# Designing a minibinder for interleukin-33

Target, interleukin-33: DKMTHFKNSLSKELFMVTKSCASLSTYNNQHVRFIWEDGNYVTNVEDQPKDQEKDKVLLRYYESPYPSSESGDGVDGKMLMVNLSPTKDRDILLHANNKAQSVELQKCKTPLPDQAFFVLHKESSDFVSFECKSNRGMYIGVKDNQLALVEGKNQTSDNIMFKLSLM

Starting binder: GISAEELREKWRELRRLRRRIIREYRRAMGLSDEDFDEDFDQEAYNEALDAFMSEADKRAFRRFVEAFLAR

Backbone model:
Amino acid sequence: DKMTHFKNSLSKELFMVTKSCASLSTYNNQHVRFIWEDGNYVTNVEDQPKDQEKDKVLLRYYESPYPSSESGDGVDGKMLMVNLSPTKDRDILLHANNKAQSVELQKCKTPLPDQAFFVLHKESSDFVSFECKSNRGMYIGVKDNQLALVEGKNQTSDNIMFKLSLM
Amino acid sequence: GISAEELREKWRELRRLRRRIIREYRRAMGLSDEDFDEDFDQEAYNEALDAFMSEADKRAFRRFVEAFLAR
Repeated sequence: DKMTHFKNSLSKELFMVTKSCASLSTYNNQHVRFIWEDGNYVTNVEDQPKDQEKDKVLLRYYESPYPSSESGDGVDGKMLMVNLSPTKDRDILLHANNKAQSVELQKCKTPLPDQAFFVLHKESSDFVSFECKSNRGMYIGVKDNQLALVEGKNQTSDNIMFKLSLM
Repeated sequence: GISAEELREKWRELRRLRRRIIREYRRAMGLSDEDFDEDFDQEAYNEALDAFMSEADKRAFRRFVEAFLAR
């Protein structure tokens, strides 16, 4: 339809900058995979890559003109945010579940919920972290060889540190 | 890395590029302010803009993310 109606939503202020496939690994060089298992996607963290194509995730990068009072790794209060998908199923997004302290890959309807967005922080020359937009202070980390949500400010910071290598 | 001021300059360049692309897209599609009401679907809009952009414009956005990550 040439007369596309673009709904006003909370994500109206989020502008998609670009998207890329990337290799995502942990502080201790384990590889993050999104794998189909038992009728659902799950996250998996493992020591050795088995197939370099399957060891990649799709990131979409968004600019948010957040007020300067909000924490972010941008300049003048601006932030990069991301959502994460399996490379083969782009409408499946990683969602924060704060009650269960988990992240879950789920098919998403528009408008995208805050739970599908993570603030991308550059923590050092080698590492980034992913802070929940829906519950600031909580970060993606690793538990039981899966991605999980953990508190970032007073825990082992290595657990929330990831290497992100773009294709 | 780059300095905070260099990154700030790159953010300004990114915003100028975004404004130009949006202006060109709206002109090409005949869009007006009425097309951006409460029913605005930001993700459909983002995908339409992505499909509209030239390869050079896409590379410019990618280079920004690369610069952000290289700090």

All structures and binding effects described here are computed, not measured.

## Step 1: N to I at position 46, L to D at position 69

Is this variant predicted to gain or lose affinity relative to the starting binder, our first baseline?

Result: It loses a great deal of predicted affinity and is dropped. In the baseline, binder N46 rests on target M16, while binder L69 lies against target L164 and L166. The variant has no reliable pose. Placing a charge among those leucines is plausibly costly, but either replacement could be responsible.

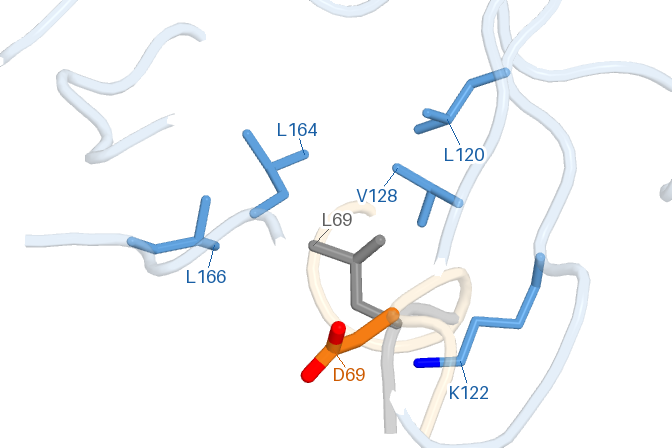
L to D at position 69, laid onto the earlier pose near target L164 and L166, with the old side chain gray, the new one orange and target residues blue. Throughout, dashed lines are the polar contacts of just the one model drawn; a bond that most other predictions lack is treated as absent in the text.

## Step 2: D to Q at position 41, E to Y at position 47

Is predicted binding better, worse or the same?

Result: Far worse, so the baseline stays. Binder D41 only grazes target T110, but binder E47 forms a salt bridge with target K19, which neutral tyrosine cannot keep. That may contribute, though the variant cannot be placed confidently enough to tell.

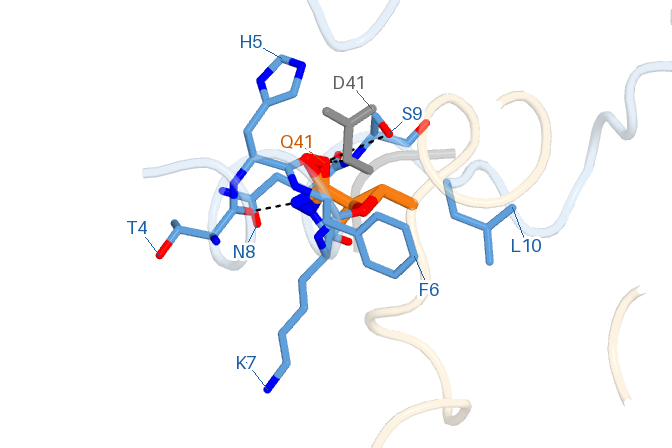
D to Q at position 41, with target residues T4 through L10.

## Step 3: R to Y at position 15, D to Y at position 39

Is this version expected to bind better than the baseline?

Result: No, it is a far poorer predicted binder. Binder R15 lies against target K78 despite their like charges, whereas Y15 finds no lasting partner. Position 39 has none before or after. Binder W11 also loses target L80, and binder E43 loses target Y62, so the damage may extend beyond the replaced sites.

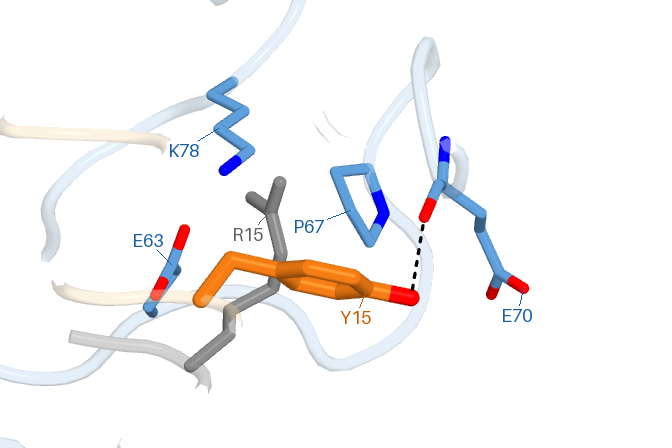
R to Y at position 15, with target E63 and K78.

## Step 4: Y to L at position 45, R to H at position 71

Does modelled affinity rise or fall?

Result: Neither, and the baseline is kept. Binder position 45 trades packing on target F6 for a light touch on L10. Binder H71 lacks arginine's salt bridge and hydrogen bond to target D73. A new hydrogen bond from binder N46 to the target's M16 backbone may compensate.

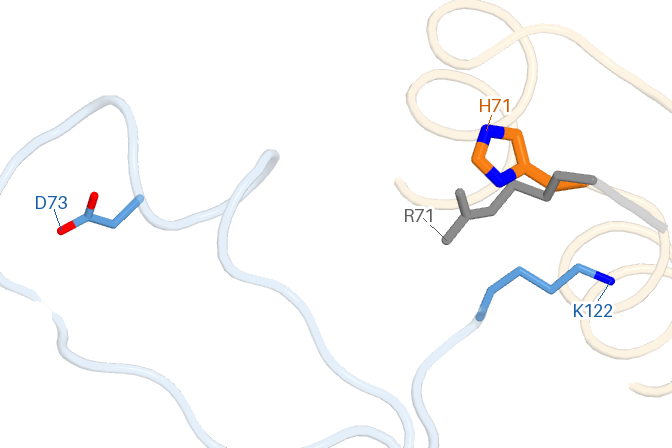
R to H at position 71, with target D73 and K122.

## Step 5: F to Y at position 61

Is computed binding better, worse or unchanged?

Result: Worse. Binder F61 sits against target F15 and V17, while Y61 keeps V17 but exchanges F15 for T18. The added hydroxyl probably suits this nonpolar patch poorly and displaces the ring.

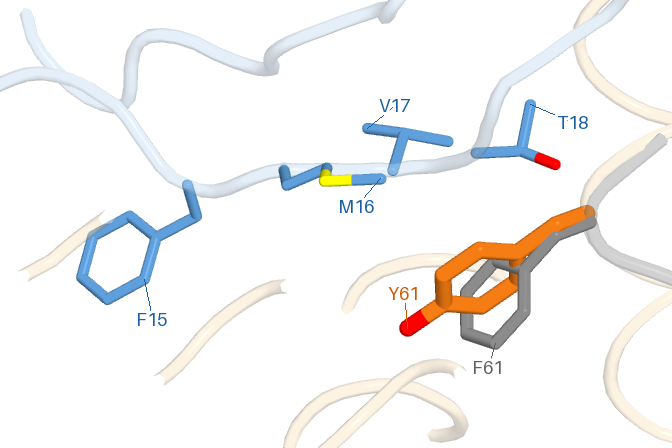
F to Y at position 61, with target F15, V17 and T18.

## Step 6: D to F at position 37, L to M at position 49

Does this pair make a better predicted binder?

Result: No, it is on par and is not adopted. The pose shifts, and binder F37 packs against target F15 and P65, where aspartate only skimmed H5 and K7. Binder position 49 stays marginal. Lost contacts, including binder E43 with target Y62, may cancel the new packing.

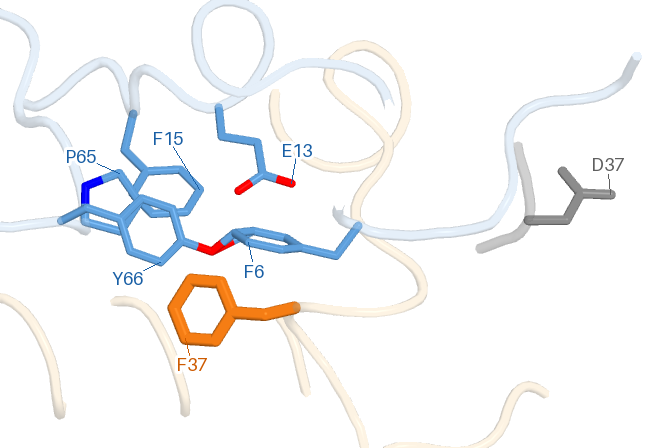
D to F at position 37, with the old binder laid onto the new pose near target F15 and P65.

## Step 7: Y to D at position 45

Is affinity expected to be gained or lost?

Result: Predicted affinity is lost. Binder Y45, in helix 2, leans on target F6, but D45 makes no stable contact and the pose moves. Since leucine is tolerated in step 4, hydrophobic character may matter more here than the ring.

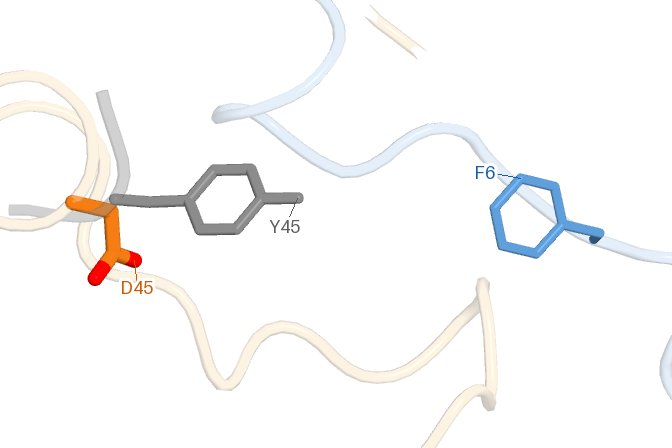
Y to D at position 45, with target F6.

## Step 8: D to L at position 35, D to S at position 41

How does modelled binding compare with the baseline?

Result: It is worse. Binder D35 shares a backbone hydrogen bond with target F6, which L35 merely brushes. Binder S41 settles against target T110, but binder E43 loses its packing there. The lost bond suggests that a loop side chain can matter by positioning its backbone, though the two replacements are not separated.

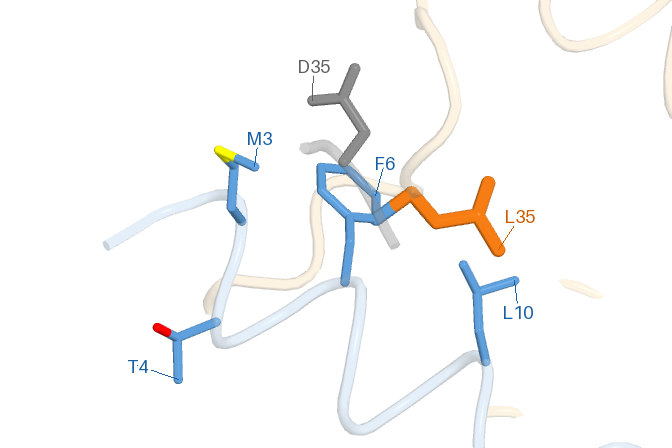
D to L at position 35, with target F6 and L10.

## Step 9: E to R at position 13, F to W at position 68

Is this version predicted to be the better binder?

Result: Yes, and it becomes the baseline. In helix 3, binder W68 keeps phenylalanine's contacts with target L80 and L120, gives up packing on D73, and reaches H121 and K122. The pose shifts, and binder R8 gains a salt bridge with target D73. The larger ring is a plausible cause, since binder position 13 has no steady contact either way, but neither replacement is tested alone.

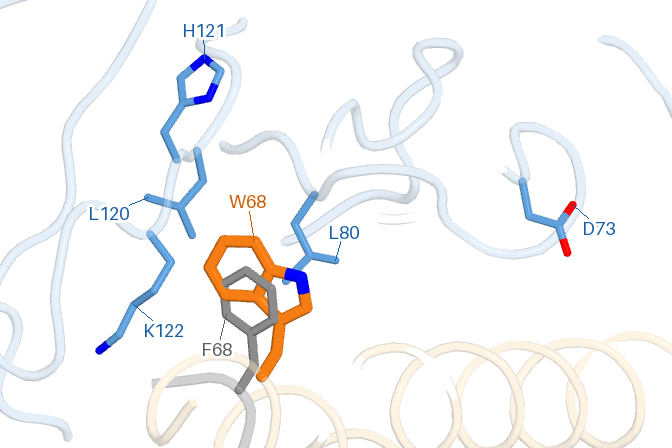
F to W at position 68, with target L80, L120, H121 and K122.

## Step 10: L to D at position 49

Does the variant gain or lose computed affinity?

Result: It loses heavily. In the current baseline, binder L49 rests against target F15. With aspartate, no dependable pose emerges, probably because a carboxylate is costly to strip of water beside a nonpolar ring. Methionine, tolerated in step 6, carries no such penalty.

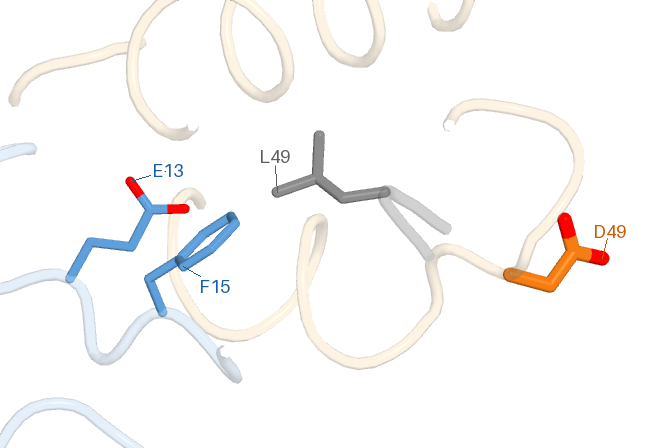
L to D at position 49, laid onto the earlier pose near target E13 and F15.

## Step 11: W to Y at position 11, F to Q at position 40

Should we expect better, worse or equal binding?

Result: Predicted binding is far worse. Binder W11, in helix 1, spans target E63, G77, K78 and L80 and hydrogen-bonds to the K78 backbone. The smaller Y11 reaches only E63, although it forms a hydrogen bond there. Binder position 40 has no persistent contact in either design, making the lost tryptophan the likelier cause.

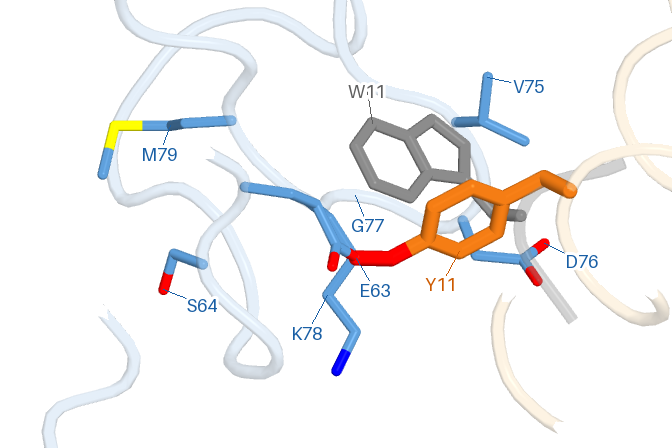
W to Y at position 11, with target E63, G77 and K78.

## Step 12: R to Q at position 62

Does this replacement give a better modelled binder?

Result: No, the two are on par, and R62 stays. Both side chains only skim the target around T18 and K19, which may explain why removing the charge matters little.

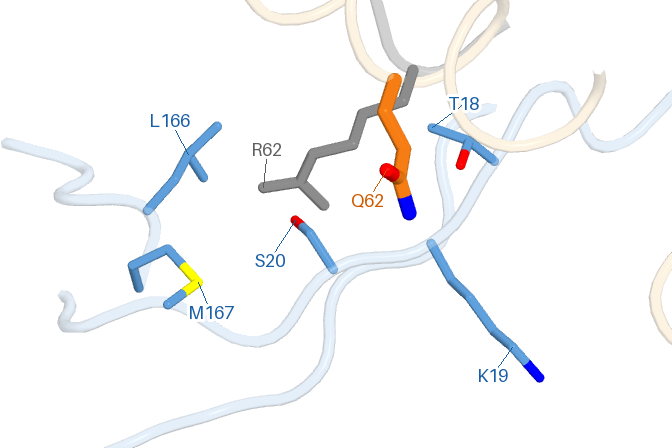
R to Q at position 62, with target T18, K19 and M167.

## Step 13: E to D at position 43

Does predicted affinity go up or down?

Result: It goes up, and D43 joins the baseline. Binder E43 contacts target Y62, T110 and L112. Aspartate gives up Y62, keeps the other two and gains a hydrogen bond to the L112 backbone. The charge is unchanged, so the shorter reach seems to fit this target loop better.

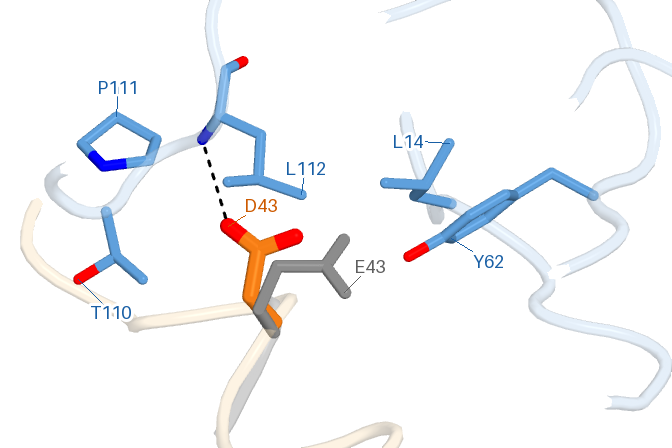
E to D at position 43, with target Y62, T110 and L112.

## Step 14: D to G at position 37

Is binding computed to be better, worse or the same?

Result: Worse. This binder loop residue hardly meets the target in either form, so its own contacts do not explain the result. Glycine may loosen the loop, which would fit the loss of binder D43's hydrogen bond to target L112.

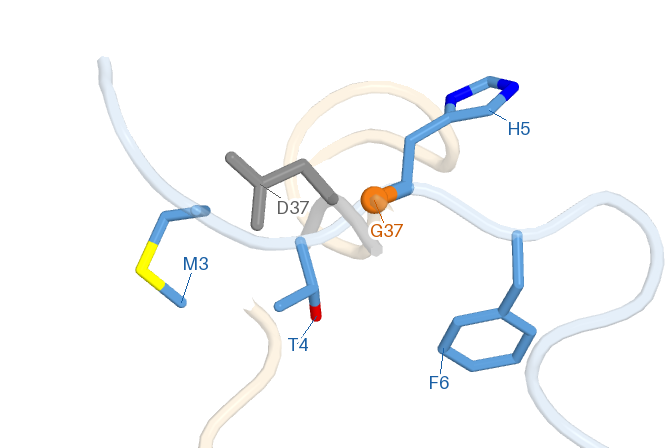
D to G at position 37, with target H5 and F6.

## Step 15: D to Y at position 50, F to M at position 61

Is this pair expected to outperform the baseline?

Result: Yes, it is the better predicted binder, and both replacements carry forward. Binder Y50 exchanges aspartate's salt bridge with target K19 for packing across M16, T18 and K19. Binder M61, flexible and nonpolar, preserves the contacts with target F15 and V17. Broader coverage of this strand may explain the gain, though the step cannot divide the credit.

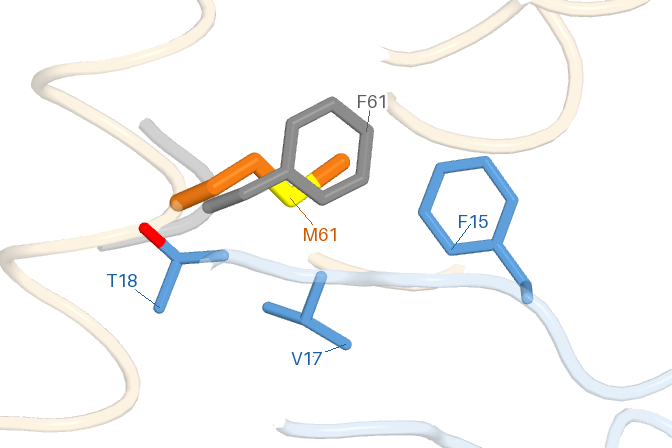
F to M at position 61, with target F15, V17 and T18.

## Step 16: E to D at position 47, L to F at position 69

Is modelled affinity gained or lost?

Result: Much is lost. Binder E47 forms salt bridges with target K19 and R60, and the shorter D47 makes neither. Binder F69 touches more of the target than leucine does, adding Y61, L120, V128 and L164, but binder R71 loses its bridge to target D73. Lost charge pairs, crowding by the ring, or both may outweigh the extra packing.

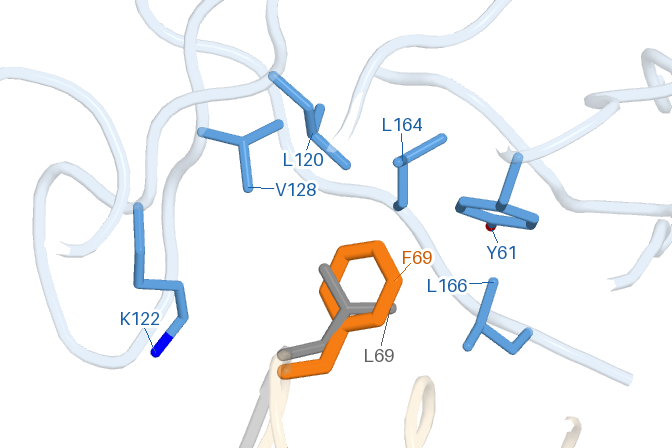
L to F at position 69, with target Y61, V128, L164 and L166.

## Step 17: M to W at position 61

Is predicted binding stronger, weaker or similar?

Result: Far weaker. Binder W61 keeps target V17 but loses F15, and binder L14 also parts from V17. The bulky, rigid ring probably fits poorly where methionine or phenylalanine can sit, disturbing its neighbours.

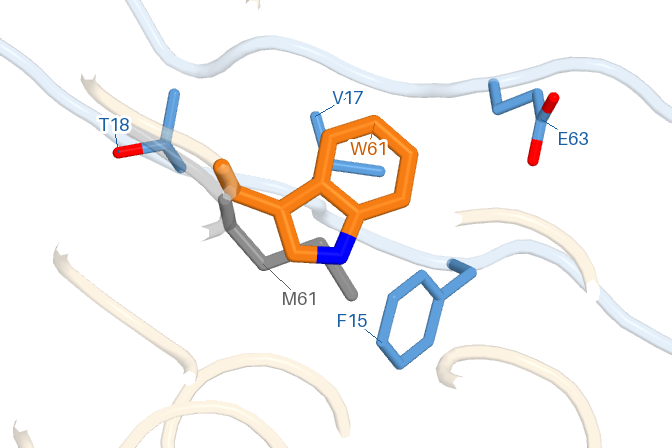
M to W at position 61, with target F15, V17 and E63.

## Step 18: R to K at position 8, M to Q at position 61

Is this version computed to bind better?

Result: No, it is a poorer predicted binder. Binder K8 retains arginine's packing on target V75 and D76. Binder Q61 hydrogen-bonds to the target's V17 backbone but loses F15. Tyrosine and tryptophan lose that same contact, which points toward position 61 without clearing the lysine.

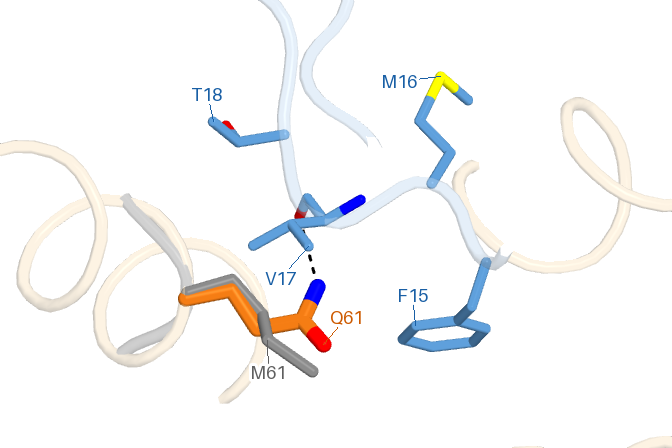
M to Q at position 61, with target F15 and V17.

## Step 19: Y to E at position 50

Does the binder gain or lose predicted affinity?

Result: It loses, so Y50 stays. Binder E50 keeps target M16 and forms a salt bridge with K19, but lacks tyrosine's packing on T18 and K19. Nearby, binder E47 loses its bridge to target R60. This single replacement suggests that a broad ring serves better here than another acid.

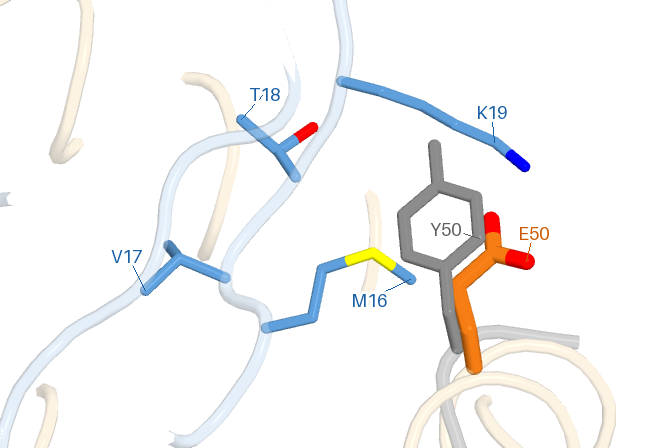
Y to E at position 50, with target M16, T18 and K19.

## The resulting design

The best design comes from step 15 and is predicted to bind far better than the start. It carries E to R at position 13, E to D at position 43, D to Y at position 50, F to M at position 61 and F to W at position 68.

Final binder: GISAEELREKWRRLRRLRRRIIREYRRAMGLSDEDFDEDFDQDAYNEALYAFMSEADKRAMRRFVEAWLAR

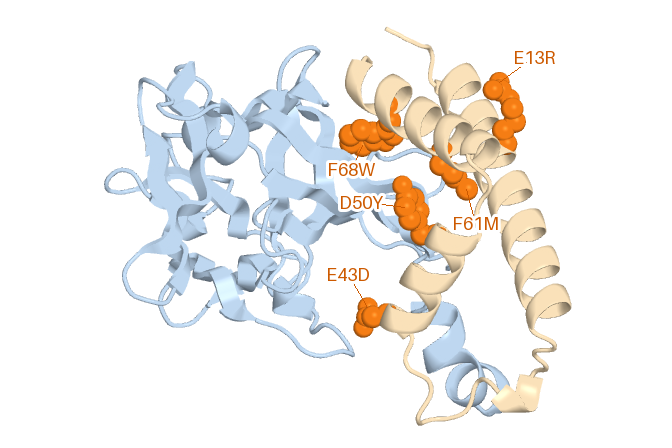
The whole final complex, with the target pale blue, the binder pale orange and side chains that differ from the start as orange spheres.

## What this target wants from a binder

The predictions favor nonpolar coverage of the target strand from F15 to K19. On the binder, that means a hydrophobic residue at 49, tyrosine at 50, and methionine or phenylalanine at 61. Every replacement at 61 that loses target F15 appears in a poorer design. Tryptophans at binder positions 11 and 68 appear to suit the broad surfaces around target K78, L80 and L120, though both are tested only in pairs.

Among the binder's acids, length seems to matter. The predictions favor aspartate at 43, beside the target's L112 backbone, and, less certainly, glutamate at 47, which reaches target K19 and R60.

They disfavor aspartate at binder positions 45 and 49, glycine at 37, and polar or oversized side chains at 61. Leucine remains the safest choice at 69, since both paired variants that replace it fare far worse.